A nanobody against Acinetobacter shikimate kinase

The starting design is a 126-residue nanobody that sits against the C-terminal helix and tail of Acinetobacter shikimate kinase, reaching across to the end of a helix near the N-terminus. Nothing here has been tested in an assay: the structures and all effects on binding are a model's predictions.

Target sequence: MIIHFIGPGGAGKTTTAIHLAQKIGVSYHDLDQCFLTAEGNISQYINKNSYSGYAIRNIQLYLKIRESLDPTRLNIIVCSSGFMTYQIDICPSYKKIRQEIESNPFTFLLIPSLEIESCTKEIIRRQLKRSYLDSSIEKEEKKIRSRFPIFIDFKCKKILTNDNPENIAEVIYTHLLDLIPLT

Starting nanobody: DVQLVESGGGLVQAGGSLRVSCAASGRNARISAVGWFRQAPGKEREFVAAIRVVTGDTYYADSVKGRFTISRDSAKNTVYLQMNSLKPEDTAVYYCAAQVGSATDDVRDPNNYDYWGQGTQVTVSS

In silico complex, binder last:
């Protein structure tokens, strides 16, 4: 079984995955970290290979991770912020992968708010803590706004990241118990 | 409230097999682990086996490893203990127990279980 965390950048996916993995004694796999280890800096890779080239490589790495997992054990995969938002025909396997992740009952969308304005403001606020204030704010806001409808339309469980990560991990754990009831 | 009902106990000859069952019922209990414990006459209750519901991780006492198998059937809300190669020293009352809501409590510690069944007798004749 595989738990998937999907959602925009700055949503707290990796931090929540660390806490959930520690809480239940399972492994987590961060797709961005796997990309960094395999290919180096993502922005430099995009500059050399285009966004489409990055996306195709990221899909290949996702499949490599998924194929390497013990199917008898529970694992967490943290998807890159854009992973569920690629063009559907970007490569032959992507449509099926996206559908499999969306239909998986253990897929959780982590997002600060279900309202586009609140979500955009909170993600920008979190990102400003990590970088200098510059003209890239407008580009980042446009990216968030364009992806928000795609995320909201997914039929997976939506988890608000409006609490500390230990409490969010606890909420996800209680949802896992509800999905695998003994009663 | 959770109710646990054991079944499948009985008399069996040494070297034989039995399967005991634990059926769970009750509303929205969020059972996180199920354990089997046993108590022989004149002895303390001891841990036998447990399963964590979310991960499927299984735990066994050293005395039963390789002979007993714990499993879950979520379609029937039932946890099974398959007991093979039974010995006279396996004779005991077997209790099913449930932990609620915890991912980290020690499954071997009976004090970490919130609900207990009434027990089922297993008797192994020599």
């Amino acid at each position: 079984m595989i738990i998937h965390f999907i959602g925009p950048g700055g949503a707290g996916k990796t931090t929540t995955a660390i806490h959930l993995a520690q809480k239940i004694g399972v492994s987590y796999h961060d797709l961005d970290q796997c990309f960094l280890t395999a290919e180096g800096n993502i922005s430099q890779y995009i500059n050399k290979n285009s966004y489409s080239g990055y996306a195709i490589r990221n899909i290949q790495l996702y499949l490599k991770i998924r194929e390497s997992l013990d199917p008898t054990r529970l694992n967490i995969i943290v998807c890159s912020s854009g992973f569920m938002t690629y063009q559907i025909d970007i490569c032959p396997s992507y449509k099926k992968i996206r559908q499999e992740i969306e239909s998986n009952p253990f897929t959780f969308l982590l997002i600060p708010s279900l309202e586009i304005e609140s979500c955009t403001k909170e993600i920008i606020r979190r990102q400003l803590k990590r970088s200098y204030l510059d003209s890239s704010i407008e580009k980042e806001e446009k990216k968030i706004r364009s992806r928000f409808p795609i995320f909201i339309d997914f039929k997976c469980k939506k988890i608000l990241t409006n609490d500390n990560p230990e409490n969010i991990a606890e909420v996800i754990y209680t949802h896992l118990l509800d999905l695998i009831p003994l009663t | 409230d959770v109710q646990l009902v054991e079944s499948g106990g009985g008399l069996v000859q040494a070297g034989g097999s039995l399967r005991v069952s634990c059926a769970a019922s009750g509303r929205n209990a969020r059972i996180s682990a199920v354990g089997w414990f046993r108590q022989a006459p004149g002895k303390e209750r001891e841990f036998v086996a447990a399963i964590r519901v979310v991960t499927g991780d299984t735990y066994y006492a050293d005395s039963v490893k390789g002979r007993f198998t714990i499993s879950r059937d979520s379609a029937k809300n039932t946890v099974y203990l398959q007991m093979n190669s039974l010995k006279p020293e396996d004779t005991a009352v077997y209790y099913c127990a449930a932990q609620v809501g915890s991912a980290t409590d020690d499954v071997r510690d009976p004090n970490n279980y919130d609900y207990w069944g009434q027990g089922t007798q297993v008797t192994v004749s020599s």

Residues are numbered sequentially along each chain, not by an antibody scheme. In the target's tail, Leu182 is surrounded by the binder's Ile31 from CDR1 and Ala24, Arg72, Asn77 and Val79 from the framework. Arg72 also hydrogen-bonds to the backbone of target Ile180 and Pro181, while CDR2 Val53 rests against Ile180.

All three binding loops meet the C-terminal helix. Arg30 of CDR1 lies along target Thr174 and Leu177 and forms a salt bridge with Asp178. Val54 of CDR2 covers target Tyr173, Leu176 and Leu177. In CDR3, the backbone of Ser102 hydrogen-bonds to target Tyr173, and Ala103 nestles among target Lys23, Ile24 and Tyr173. Elsewhere, binder Asp57 pairs with target Arg73. Each step makes substitutions in the baseline, the best nanobody so far, and is compared with it.

Step 1, T55G + G101P, ranks far worse. In the baseline, CDR2 Thr55 grazes target Ile24, Val26 and Leu74, and CDR3 Gly101 lightly touches target Tyr173 and Leu177. The variant cannot be placed reliably on the target. Proline restricts the backbone and could distort the loop beside the Ser102 hydrogen bond, but this pair does not separate the two effects.

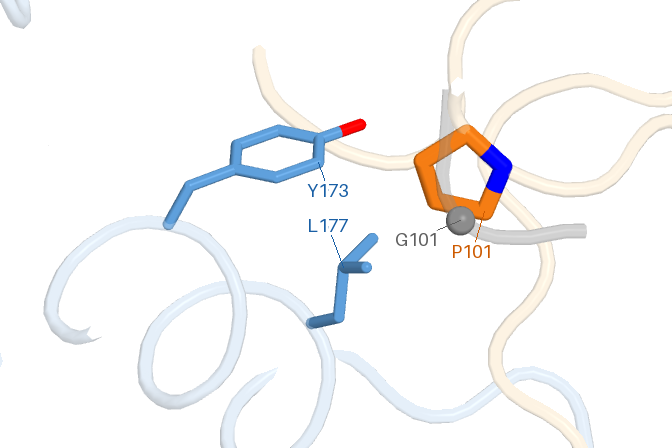
G101P is shown with the variant laid onto the baseline's pose, the old residue in gray, the new one in orange, and target Tyr173 and Leu177 in blue. The close-ups each come from a single predicted structure, whose polar contacts are dashed; the text follows the consensus of the predictions, so the two can differ.

Step 2 tries T55S alone, and predicted affinity is much lower. Serine keeps the hydroxyl but drops a methyl group near target Ile24, Val26 and Leu74, and no dependable binding mode emerges. Such light contacts do not explain so large a loss. Since T55S is enough to do the damage here, step 1 says little about proline itself.

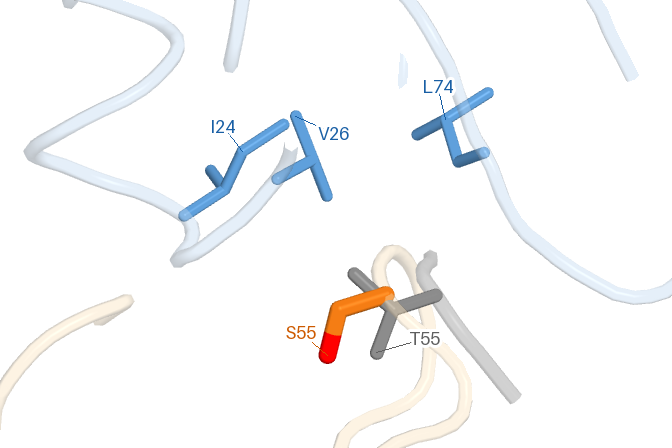
T55S is shown beside target Ile24, Val26 and Leu74.

Step 3, R30K + D57S, comes out behind in the prediction. It alters both the binder's Arg30 salt bridge to target Asp178 and its Asp57 bridge to target Arg73. Lysine keeps the positive charge but lacks arginine's broad hydrogen-bonding tip, while serine gives up the negative charge altogether. Either could matter, and the variant's placement is too uncertain to tell.

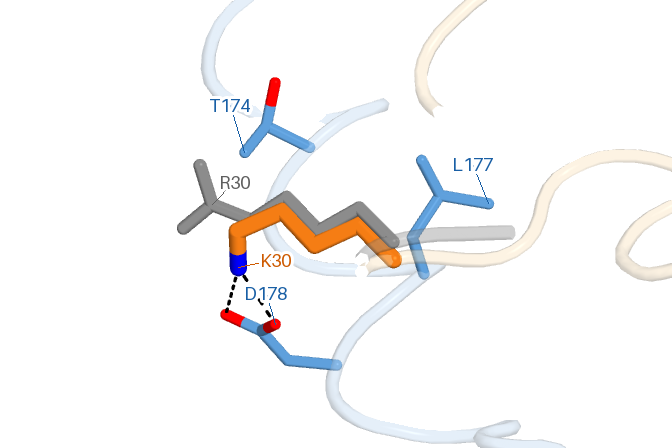
R30K is shown with target Thr174, Leu177 and Asp178.

Step 4 makes A103V + T104R, which is predicted to weaken binding. In CDR3, Ala103 fits against target Lys23, Ile24 and Tyr173, whereas Thr104 only brushes Lys23. Branched valine may crowd that site, and arginine may be repelled by the target's lysine. Both are inferences, since the model offers no reliable complex.

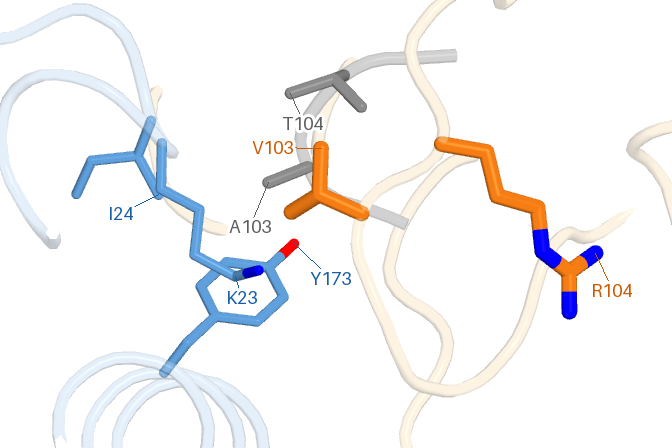
A103V + T104R is shown near target Lys23, Ile24 and Tyr173.

With A29H + A103F in step 5, the design ranks far worse. CDR1 Ala29 has only a glancing contact with target Thr183, so the more closely packed Ala103 is the likelier source of trouble, though it is not isolated. A phenyl ring needs much more room than a methyl group, and the nanobody no longer settles into a clear position.

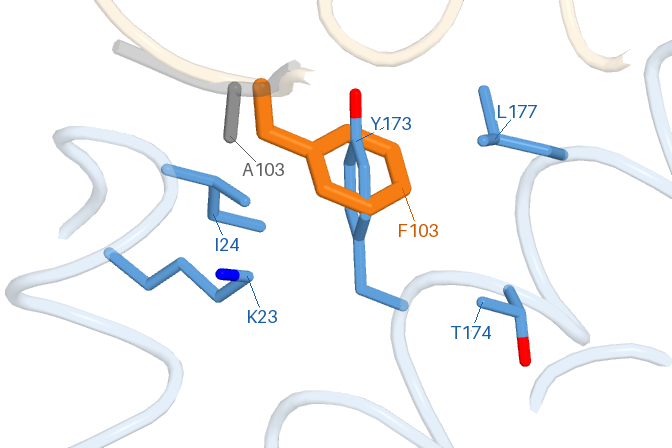
A103F, with the variant laid onto the baseline's pose, is shown among target Lys23, Ile24, Tyr173, Thr174 and Leu177.

Step 6, S32D, is predicted to weaken binding greatly. Ser32 of CDR1 sits at the margin of target Tyr173 and Leu177, and the aspartate variant has no trustworthy pose. A carboxylate is costly to pull away from water, and this largely nonpolar surface probably offers little in return. The starting design is still the baseline.

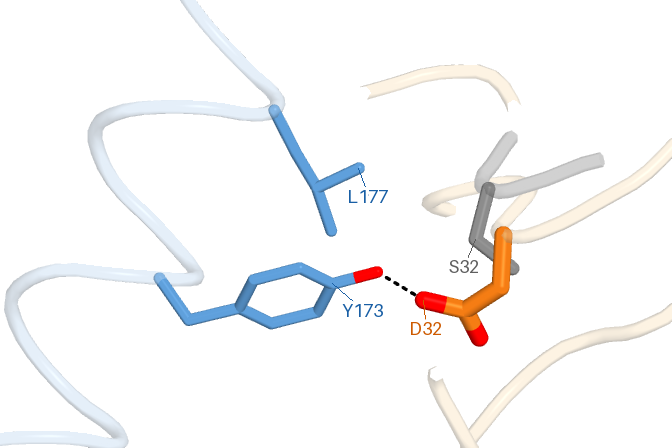
S32D is shown next to target Tyr173 and Leu177.

Step 7, G101K + N111D, ranks better and becomes the baseline. In CDR3, Lys101 keeps glycine's light contacts with target Tyr173 and Leu177 and also just reaches Glu170. Attraction to that acidic residue may help, although no salt bridge appears. Binder position 111 has no persistent target contact as either asparagine or aspartate. The contacts explain the gain only weakly, and neither substitution can take sole credit.

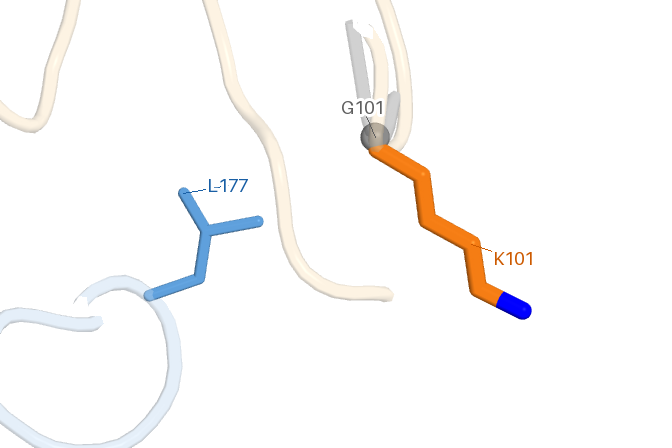
G101K is shown with target Leu177.

Step 8 makes D57N + D114N, and predicted affinity is higher. In this baseline, CDR2 Asp57 only skims target Arg73, so there is no longer a salt bridge to lose. Asn57 stays near Arg73 and also lightly touches target Ile24 and Gly25. Its amide can donate a hydrogen bond, which may suit the target backbone there. CDR3 position 114 makes no lasting contact before or after, though removing its charge could contribute. Both substitutions are carried forward.

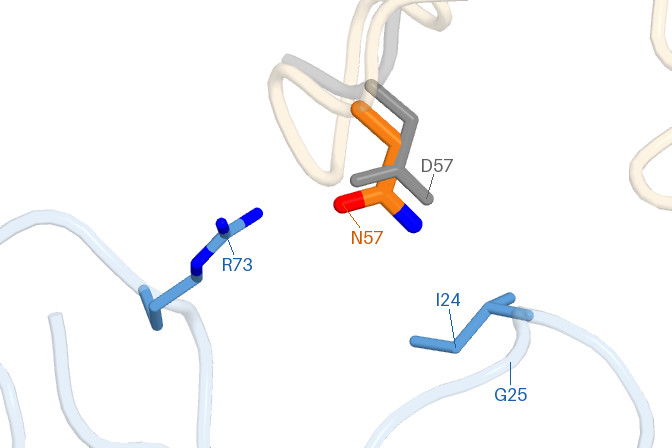
D57N is shown beside target Ile24, Gly25 and Arg73.

Step 9, I31L + K101N, comes out far behind in the prediction. Binder Ile31 belongs to the cluster around target Leu182, and binder Lys101 lies loosely against target Tyr173 and Leu177. Leucine is just as hydrophobic as isoleucine but branches differently, which may spoil the fit, while asparagine removes lysine's charge and reach. Without a credible structure for the variant, the causes remain entangled.

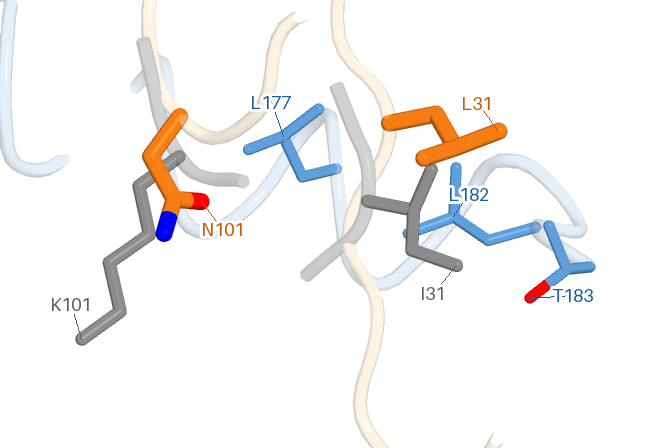
I31L + K101N is shown with target Leu177, Leu182 and Thr183.

In step 10, S102D + A103T lowers predicted affinity sharply. Binder Ser102 bonds to target Tyr173 through its backbone, and binder Ala103 now rests on target Lys23 and Tyr173. Aspartate could in principle keep a backbone bond, but added charge next to a branched threonine may displace this stretch of CDR3. The model finds no convincing arrangement against which to check that idea.

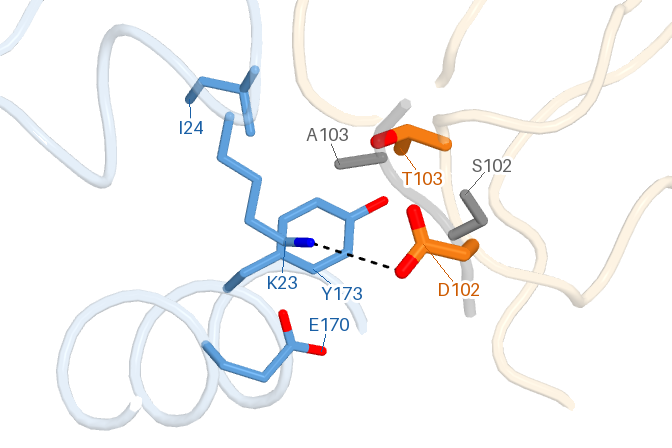
S102D + A103T is shown near target Lys23, Ile24, Glu170 and Tyr173.

Step 11 tries R30L, which ranks far worse. The binder's arginine does two jobs, laying its long side chain along target Thr174 and Leu177 and pairing its charged tip with Asp178. Leucine could offer packing but no salt bridge, and the variant's position becomes uncertain. This single substitution suggests that hydrophobicity alone is not enough here.

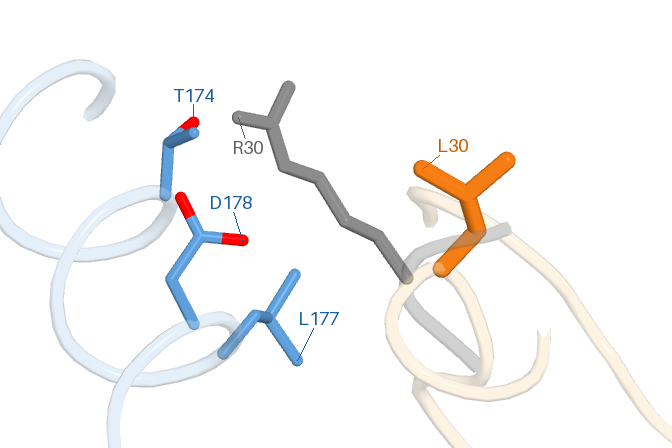
R30L, with the variant laid onto the baseline's pose, is shown against target Thr174, Leu177 and Asp178.

Step 12, N28S + A103S, is predicted to weaken binding by a wide margin. Binder Ser103 keeps alanine's packing on target Lys23 and Tyr173 and adds hydrogen bonds to Lys23, including its backbone. In CDR1, however, Asn28 brushes target Asp178, Pro181 and Thr183, while Ser28 reaches only Thr183. The backbone of binder Arg27 also loses the hydrogen bond it makes to Thr183 in the baseline, and binder Val54 loses its packing on target Ile180. New hydrogen bonds in one place can apparently be outweighed by losses elsewhere, though which substitution causes them is unresolved.

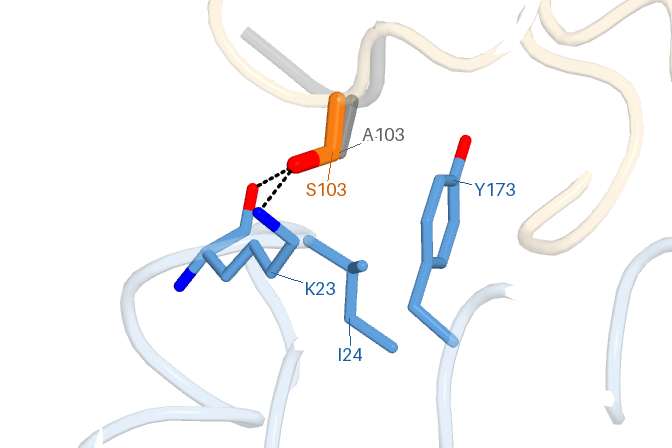
A103S is shown with target Lys23, Ile24 and Tyr173.

Step 13 makes R27I + V54P, and predicted affinity is far lower. In the baseline, the backbone of CDR1 Arg27 holds target Thr183, and CDR2 Val54 sits in the hydrophobic patch of target Tyr173, Leu176, Leu177 and Ile180. Proline may reshape CDR2 at this central contact, and isoleucine may disturb CDR1. The variant has no well-defined pose to distinguish these possibilities.

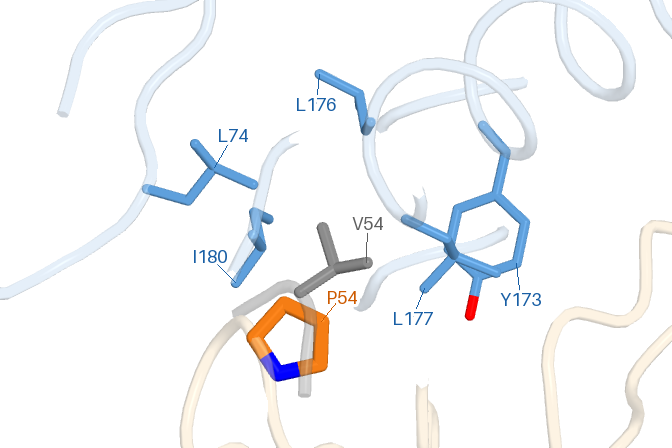
V54P is shown among target Leu74, Tyr173, Leu176, Leu177 and Ile180.

Step 14, T55S, comes out ahead in the prediction and is kept. Binder Thr55 now packs against target Ile24 and Val26, whereas Ser55 touches them and Leu74 only lightly. Meanwhile, the backbone of binder Lys101 gains a hydrogen bond to target Tyr173, so the smaller side chain may let the loops settle differently. The same substitution ranks far worse in step 2. Its predicted effect seems to depend on the substitutions accepted since then, although the contacts do not show why.

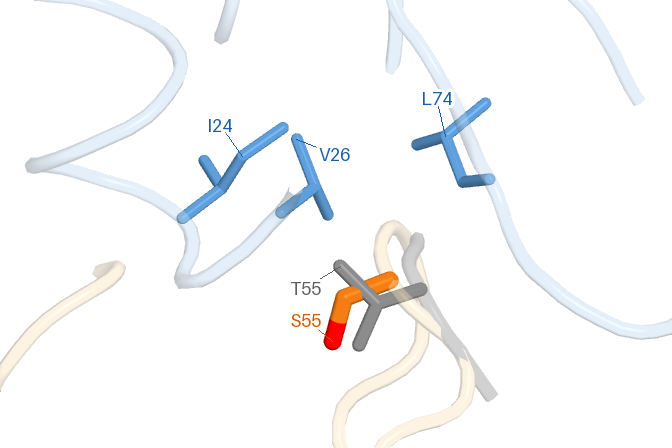
T55S is shown with target Ile24, Val26 and Leu74.

Step 15, K101N, ranks far worse. The backbone hydrogen bond from binder position 101 to target Tyr173 disappears, leaving asparagine in faint contact with target Thr174 and Leu177. Binder Val54 loses its packing on target Ile180, and new packing between binder Asn77 and target Thr183 does not appear to compensate. Lysine's length or charge may help position CDR3, and its loss could also account for step 9.

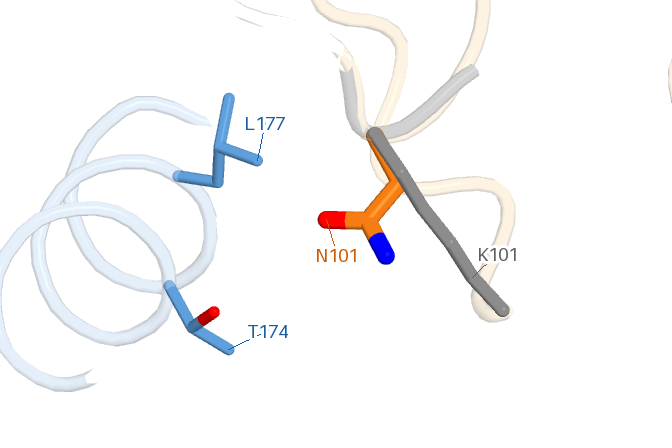
K101N is shown beside target Thr174 and Leu177.

The best design is the one from step 14, carrying T55S + D57N + G101K + N111D + D114N. It ranks far better than the start, and its interface is predicted with confidence. Most of the original packing remains, now joined by hydrogen bonds from binder Asn57 to the backbone of target Gly25, and from the backbones of binder Arg27 and Lys101 to target Thr183 and Tyr173, respectively.

Final nanobody: DVQLVESGGGLVQAGGSLRVSCAASGRNARISAVGWFRQAPGKEREFVAAIRVVSGNTYYADSVKGRFTISRDSAKNTVYLQMNSLKPEDTAVYYCAAQVKSATDDVRDPDNYNYWGQGTQVTVSS

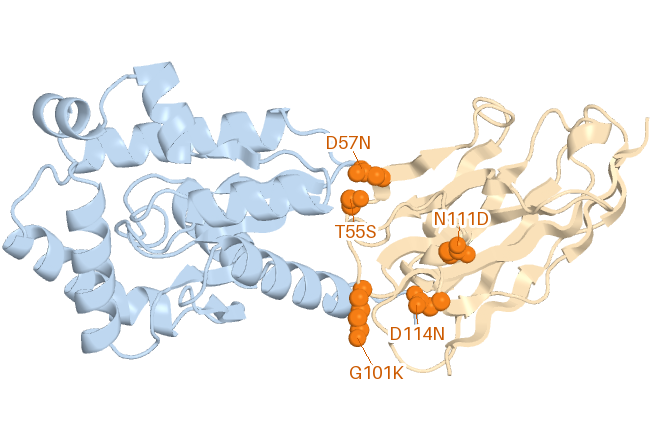
The whole final complex is shown with the target in pale blue, the binder in pale orange and the side chains that differ from the start as orange spheres.

For this target, the predictions favor hydrophobic cover of the C-terminal helix and tail, secured by well-placed polar contacts. On the binder, Ala24, Ile31, Arg72 and Val79 enclose target Leu182, Val53 and Val54 cover target Ile180, and Val54 extends over the helix. Support for these residues comes mainly from the modelled structure, since none is changed alone. Single substitutions speak more directly for long, positively charged side chains at binder positions 30 and 101: arginine to reach target Asp178, and lysine near target Tyr173.

The predictions also favor keeping binder Ser102 and Ala103 small, and a neutral amide at position 57, although that evidence comes from paired substitutions. Serine at binder position 55 is favored only alongside the other accepted changes. They argue against leucine at binder position 30, aspartate at 32 and asparagine at 101 and, less certainly, against extra bulk at 103 or proline at 54.